How does a small helical protein get a grip on a surface where greasy side chains lie beside charged ones, and where helices give way to loops with polar backbone groups? That is the chemical problem posed by our site, on a DUF4371 domain-containing protein from Populus.

Here is the target: MEDQMFQILRLSYDCLDDSGQQCFVYCALFDERHKIVKGVLIESFIKEGIIKEMSRQATLDNGHSILDRLENVCLLERIDGGSVVKMHDLLRDMVIQILDEYSLVTSIFINTIMHNFLNRLS

And here is the starting design, a minibinder of 75 residues: SNLFEKLSKKEKKEYLKDFKKAAKLINKIIKSGDPEKDFALKVAVFRQWVALKKAKPSDLNKINKEFVKRLEAIL

Predicted structure:
Amino acid sequence: MEDQMFQILRLSYDCLDDSGQQCFVYCALFDERHKIVKGVLIESFIKEGIIKEMSRQATLDNGHSILDRLENVCLLERIDGGSVVKMHDLLRDMVIQILDEYSLVTSIFINTIMHNFLNRLS
Amino acid sequence: SNLFEKLSKKEKKEYLKDFKKAAKLINKIIKSGDPEKDFALKVAVFRQWVALKKAKPSDLNKINKEFVKRLEAIL
């Protein structure tokens, strides 16, 4: 049952465009105990170059559109009336797996990443 | 994936040299115990992942050197 749900969620991730995939993985960098205000997330996406900066309104609309897609496919959870998002623990495990696909071939960075993610989750 | 195995002997040697440097820098950042540096490390790892998603073997040393530069900037 969990394996089938995990496969469905992984398919949803795989079907995202590059910006959507980057935004999703970026959300996993935040401590789960902190609720993430959408405005803060969108400013972070701009700062990291995940979404292109345009007019202020167009940039905000694009950021919200990406977050809406992630919420609609259950890769993020809406909370507090939709102004705040949260990532479920199962999805943090999926992010570790996504990052781990580049392990051993490219660096020990994956081992350090997993350690930091585990410490962040606890 | 097997990007590292497709590198030449010279490229593998260069990669491993920079890899050792990155590992020392990461250990220093973790030992600092500074939450802002810890988050900056996570962001650096994120950007490494973004670069690797599109990488060819010929990109690997460039990506690795940029990662080292980001780690140095955190300290």

Every structure and every verdict on binding that follows is computed, and none is measured. At each step we look at mutations made on the best design so far, which I call the template, and compare the result with it.

We begin with Y15F, which is predicted to be neutral. Tyr15, in the binder's first helix, only grazes the target's Thr106, while phenylalanine rests against the neighboring Val105. Trading the hydroxyl for that nonpolar contact makes no evident difference, so the template stays.

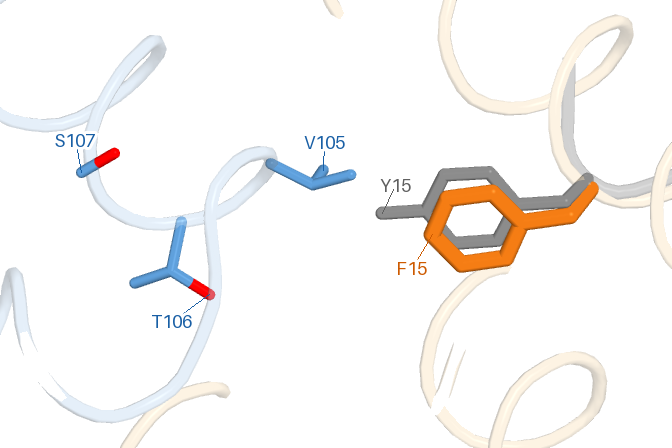
Y15F is shown near target Val105 and Thr106, with the old side chain gray, the new one orange and target residues blue. Each close-up shows one of several predicted models, with close polar atoms joined by dashes; the text counts only contacts that most of the models share.

Next comes F39R/V45A, in the second helix, and the calculation disfavors it. Phe39 lies against the target's Leu29 and Phe30, whereas arginine keeps only Phe30. Ala45 settles against target Ile113, which valine hardly reaches. Elsewhere, binder Lys42 and Val43 pick up Phe30, and binder Trp49 loses target Ile98. The missing aromatic ring is a plausible cause, but this step cannot separate the two mutations.

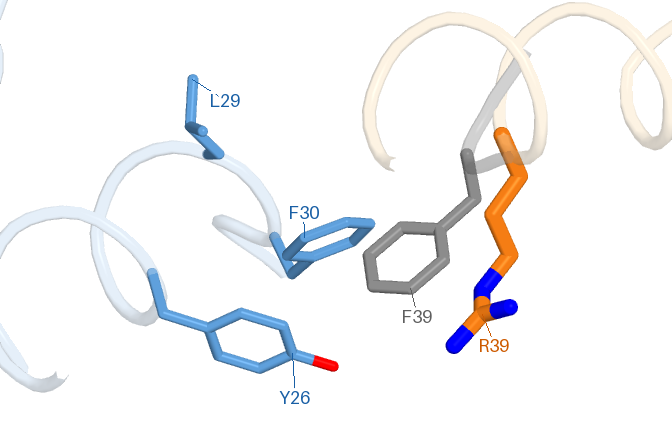
F39R is shown with target Tyr26, Leu29 and Phe30.

Y15L/K42E comes out behind in the prediction. Leu15 has no lasting contact with the target. Glu42, in the second helix, keeps lysine's contact with target Leu29 and adds Phe117 and a salt bridge to Arg120. On paper that looks like a gain, so the contacts do not explain the result, and either mutation could be responsible.

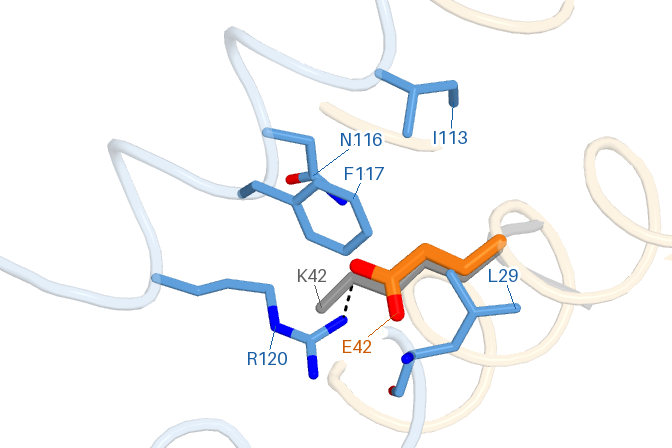
K42E appears among target Leu29, Phe117 and Arg120.

With F19Q, in the first helix, the design is predicted to bind better. Phe19 has no steady partner on the target, but glutamine forms a hydrogen bond to Thr106, in a target loop. The likely lesson is that an amide, able to donate and accept hydrogen bonds, suits this polar spot better than a hydrocarbon ring. Gln19 enters the template.

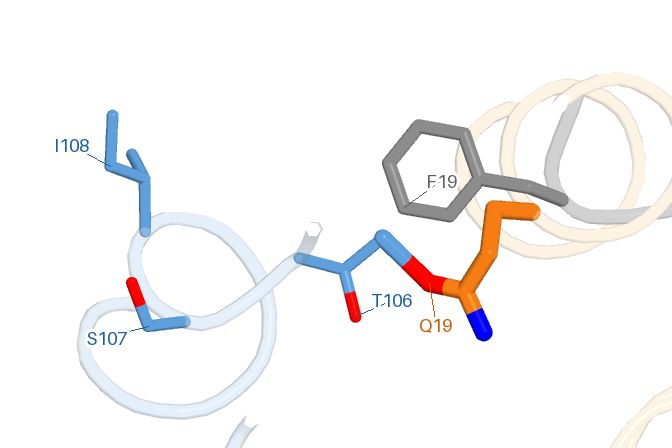
F19Q is drawn beside target Thr106, Ser107 and Ile108.

Now take D38G/Q48R, in the second helix, which is favored by the calculation. Glycine gives up the contact that Asp38 makes with target Phe117. Gln48 has no regular partner, while the longer arginine donates a hydrogen bond to the backbone of target Ser103. Binder Ile26 also gains target Phe109, and binder Leu41 loses target Ile113. The new hydrogen bond is an attractive explanation, though removing the aspartate could matter too. Both mutations are carried forward.

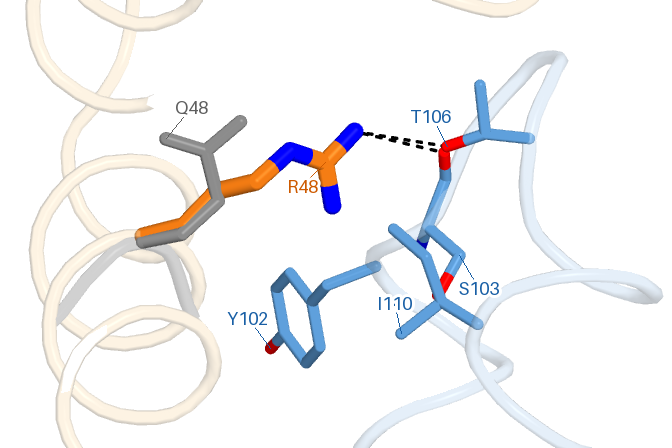
Q48R is shown with target Tyr102, Ser103 and Thr106.

W49L is predicted to be strongly deleterious. From the second helix, Trp49 spans the target's Gln22, Val25, Ile98, Leu99 and Tyr102. Leucine retains only Tyr102 of these, meeting Ser103 and Met114 instead, and the whole binder shifts. Binder Val43 and Arg47 find new contacts, but Phe46 loses target Ile50, Leu52 loses target Tyr102, and Lys53 loses its salt bridge to target Asp18. I infer that the broad indole ring seats the binder between target helices in a way leucine cannot.

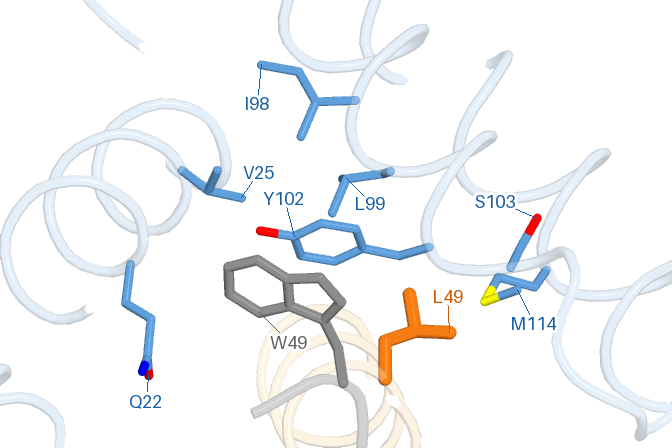
W49L is seen among target Gln22, Val25, Ile98, Leu99, Tyr102, Ser103 and Met114.

After R48Y, the design is predicted to bind worse. The hydrogen bond to the backbone of target Ser103 disappears, and tyrosine merely brushes Ile110. Binder Ile26 also loses target Phe109. This suggests that a long, flexible donor serves position 48 better than a rigid ring, and Arg48 stays.

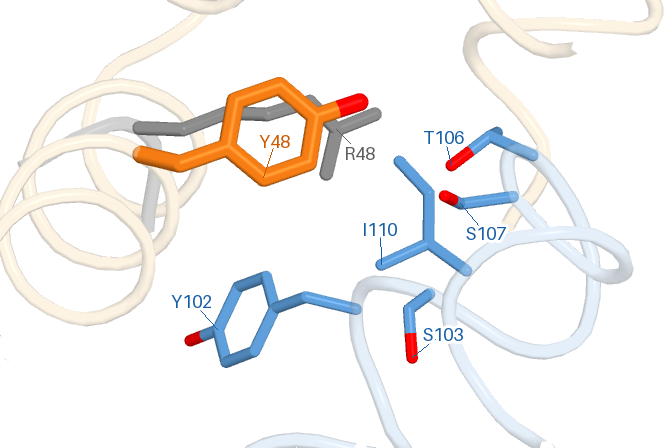
R48Y appears with target Tyr102, Ser103 and Ile110.

F39Y is disfavored by the calculation. The only addition is a hydroxyl, yet the ring now touches target Phe30 without Leu29. An aromatic ring alone is apparently not enough. Perhaps the hydroxyl needs room or water, and so draws the ring out of position on this nonpolar patch.

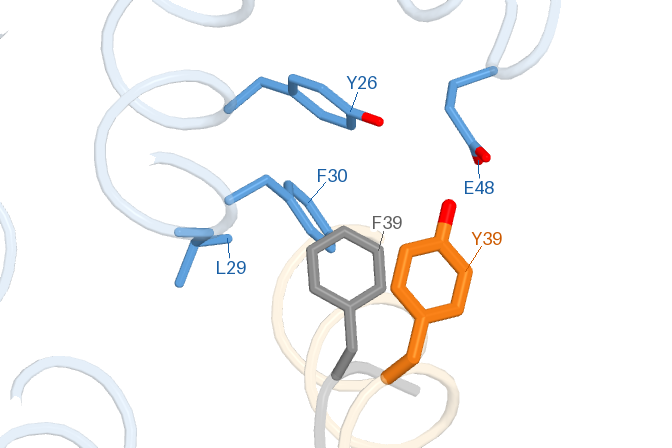
F39Y is drawn with target Tyr26, Leu29, Phe30 and Glu48.

Back in the first helix, Y15R comes out level in the prediction. In the present template Tyr15 rests on target Val105, and arginine just skims Leu104 and Val105. Since phenylalanine is also tolerated here, the position seems to contribute little. The template keeps its tyrosine.

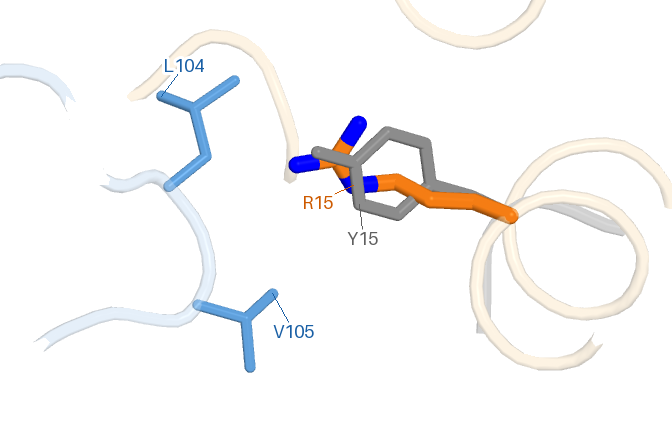
Y15R is shown beside target Leu104 and Val105.

R47Y, in the second helix, is predicted to be deleterious. Arg47 makes a hydrogen bond to the backbone of target Glu48 and a salt bridge to its carboxylate. Tyrosine lies against that glutamate and hydrogen bonds to both its backbone and its side chain, but it carries no charge. Neutral contacts seem to be an inadequate substitute for the ion pair.

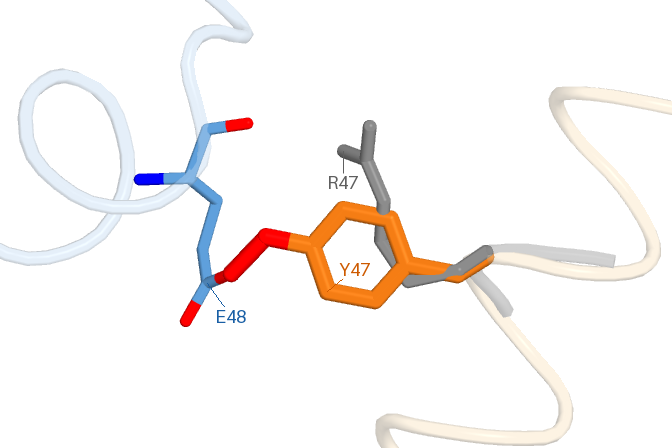
R47Y is pictured with target Glu48.

One residue earlier, F46Q comes out behind in the prediction. Phe46 nestles among the target's Gln22, Val25, Tyr26, Leu29 and Ile50. Glutamine keeps Tyr26 and Leu29 and hydrogen bonds to the backbone of Gln22, but it lets go of Val25 and Ile50. New contacts from binder Val43 and Arg47 do not rescue it. Notice that this is the same substitution that helps at position 19. Here the surroundings are largely hydrophobic, and burying an amide probably costs more than its hydrogen bond repays.

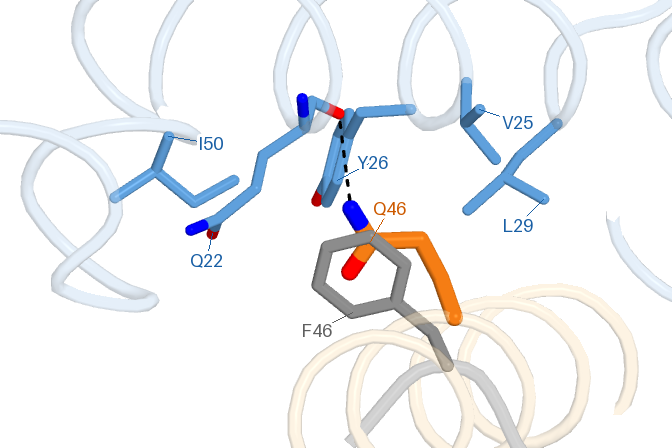
F46Q is seen among target Gln22, Val25, Tyr26, Leu29 and Ile50.

K42D gives a design predicted to bind worse. In this template, Lys42 lies along target Leu29 and Phe117 and donates a hydrogen bond to the Leu29 backbone. Aspartate keeps the packing and forms a salt bridge to target Arg120, but the backbone bond goes, and binder Phe39 loses target Phe30. This echoes the glutamate step, now without a second mutation. Pairing with Arg120 apparently does not make up for what an acid gives away.

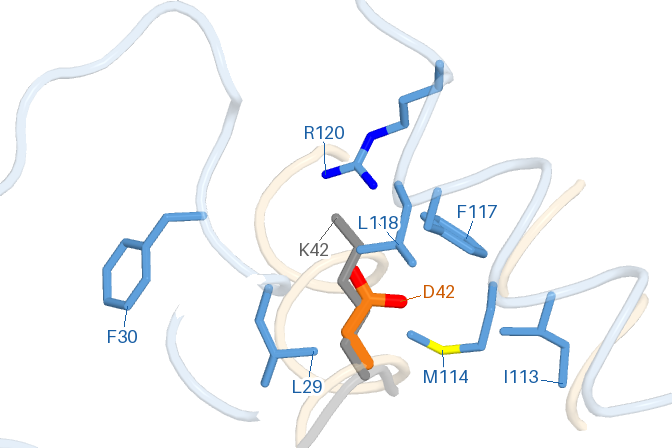
K42D appears with target Leu29, Phe30, Phe117 and Arg120.

Consider Q19F/R48N, which the calculation disfavors. The restored phenylalanine touches target Ile110 but cannot make glutamine's hydrogen bond to Thr106. The short Asn48 has no stable contact, so the bond to the backbone of target Ser103 is gone as well. The result fits the earlier steps at both positions, although we cannot apportion the loss.

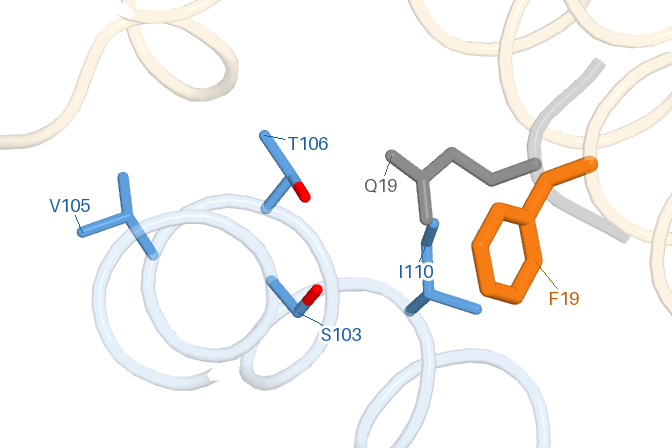
Q19F is drawn near target Ser103, Val105, Thr106 and Ile110.

F39L comes out far behind in the prediction. Where phenylalanine covers target Leu29 and Phe30, leucine holds on to neither, so being hydrophobic does not suffice. Arginine, tyrosine and leucine all lose Leu29, and the one that also loses Phe30 fares worst. The patch seems to call for the reach and flat, nonpolar face of phenylalanine.

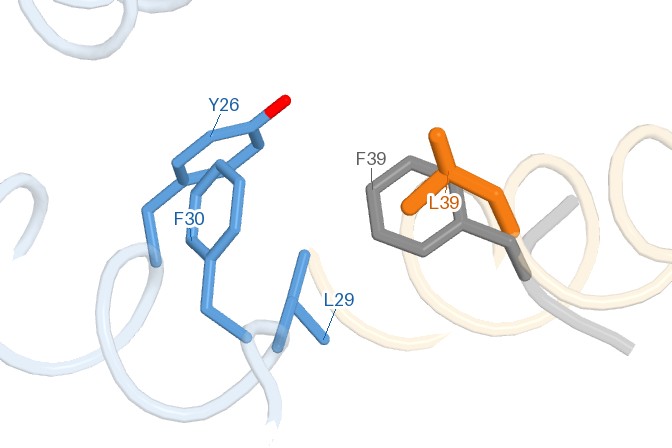
F39L is shown with target Tyr26, Leu29 and Phe30.

R47K is predicted to be neutral. Lysine reproduces both the salt bridge to target Glu48 and the hydrogen bond to its backbone. Set beside the tyrosine result, this points to positive charge as what matters at position 47, whichever side chain supplies it. The template retains arginine.

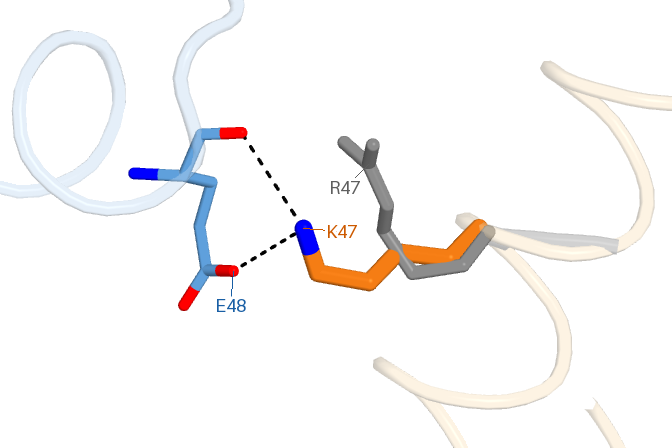
R47K is pictured beside target Glu48.

K42R is predicted to be beneficial. Arginine preserves lysine's packing and backbone hydrogen bond at target Leu29, and adds a hydrogen bond to the backbone of Asn116. It also lies against Ile113 and Met114 in place of Phe117. Elsewhere, binder Leu41 regains target Ile113 and binder Arg48 bonds to the backbone of target Tyr102, while binder Ile26 loses target Phe109. The broad guanidinium group probably helps by tying together separate stretches of target backbone, whose carbonyls an acid could not satisfy. Arg42 joins the template.

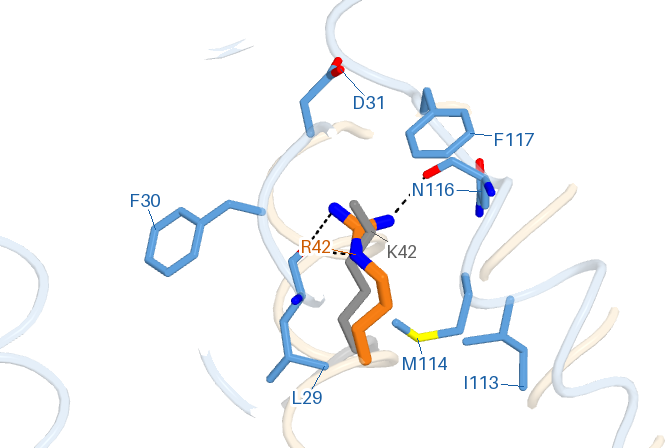
K42R is seen among target Leu29, Ile113, Met114, Asn116 and Phe117.

With F46V, the design is predicted to bind much worse. Valine still touches target Val25 and Leu29, but falls short of Gln22, Tyr26 and Ile50. A new contact between binder Ala23 and target Phe109 does not compensate. The setback is larger than with glutamine, albeit on a different template, which suggests that filling this pocket matters as well as matching its polarity.

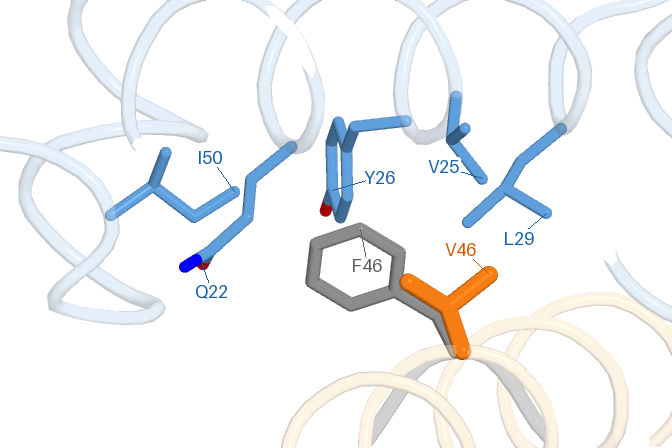
F46V appears with target Gln22, Val25, Tyr26, Leu29 and Ile50.

P35V, at the start of the second helix, leaves the prediction essentially unchanged. Proline touches target Leu118, and valine has no persistent contact. Binder Ala23 gains target Phe109, while binder Arg42 exchanges packing on target Ile113 for a hydrogen bond to its backbone and comes near the like charge of target Arg92. These changes may offset one another, or each may be minor. Pro35 stays.

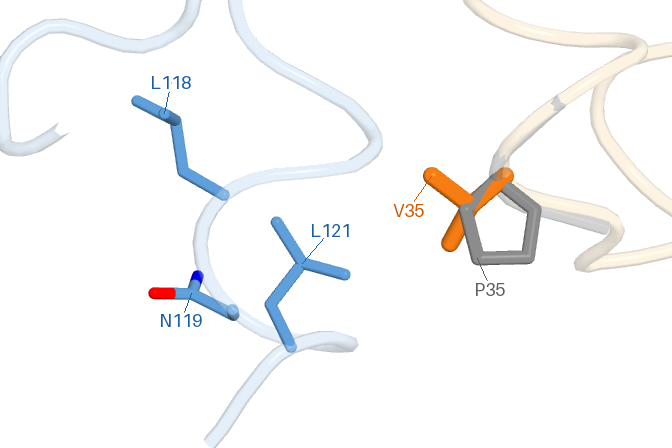
P35V is drawn near target Leu118, Asn119 and Leu121.

The best design overall therefore carries F19Q/D38G/K42R/Q48R. It is predicted to bind far better than the starting design, and its interface is modelled with confidence.

Its sequence is: SNLFEKLSKKEKKEYLKDQKKAAKLINKIIKSGDPEKGFALRVAVFRRWVALKKAKPSDLNKINKEFVKRLEAIL

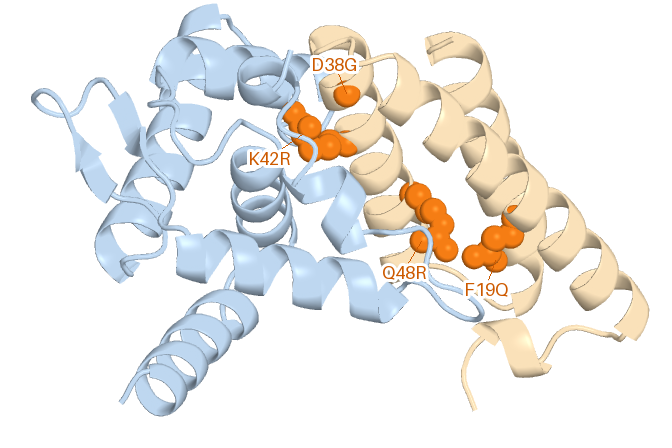
The whole final complex is shown with the target pale blue, the binder pale orange and the side chains that differ from the start as orange spheres.

So what does this target want from a binder? The predictions favor an interface carried by the second helix, with large aromatic side chains at its core. Binder Phe39 covers target Leu29 and Phe30, Phe46 fills the pocket around target Val25, Tyr26 and Ile50, and Trp49 reaches from target Gln22 across to Ile98, Leu99 and Tyr102.

Around that core, they favor polar side chains long enough to reach a partner. That means glutamine at binder position 19 for target Thr106, arginine at 42 for the target backbone at Leu29 and Asn116, and arginine at 48 for the backbone around target Tyr102 and Ser103. Position 47 does best with a positive charge, either arginine or lysine, facing target Glu48. Binder Lys53 and Lys54 pair with target Asp18 in the model, though neither is tested, and Gly38 is never assessed alone. Positions 15 and 35 appear to allow some freedom.

The predictions argue against shrinking the core aromatics, making 39 or 46 more polar, removing the charge at 47, and putting a ring in place of the donors at 19 or 48. They also argue against an acid at 42, even when it gains a salt bridge.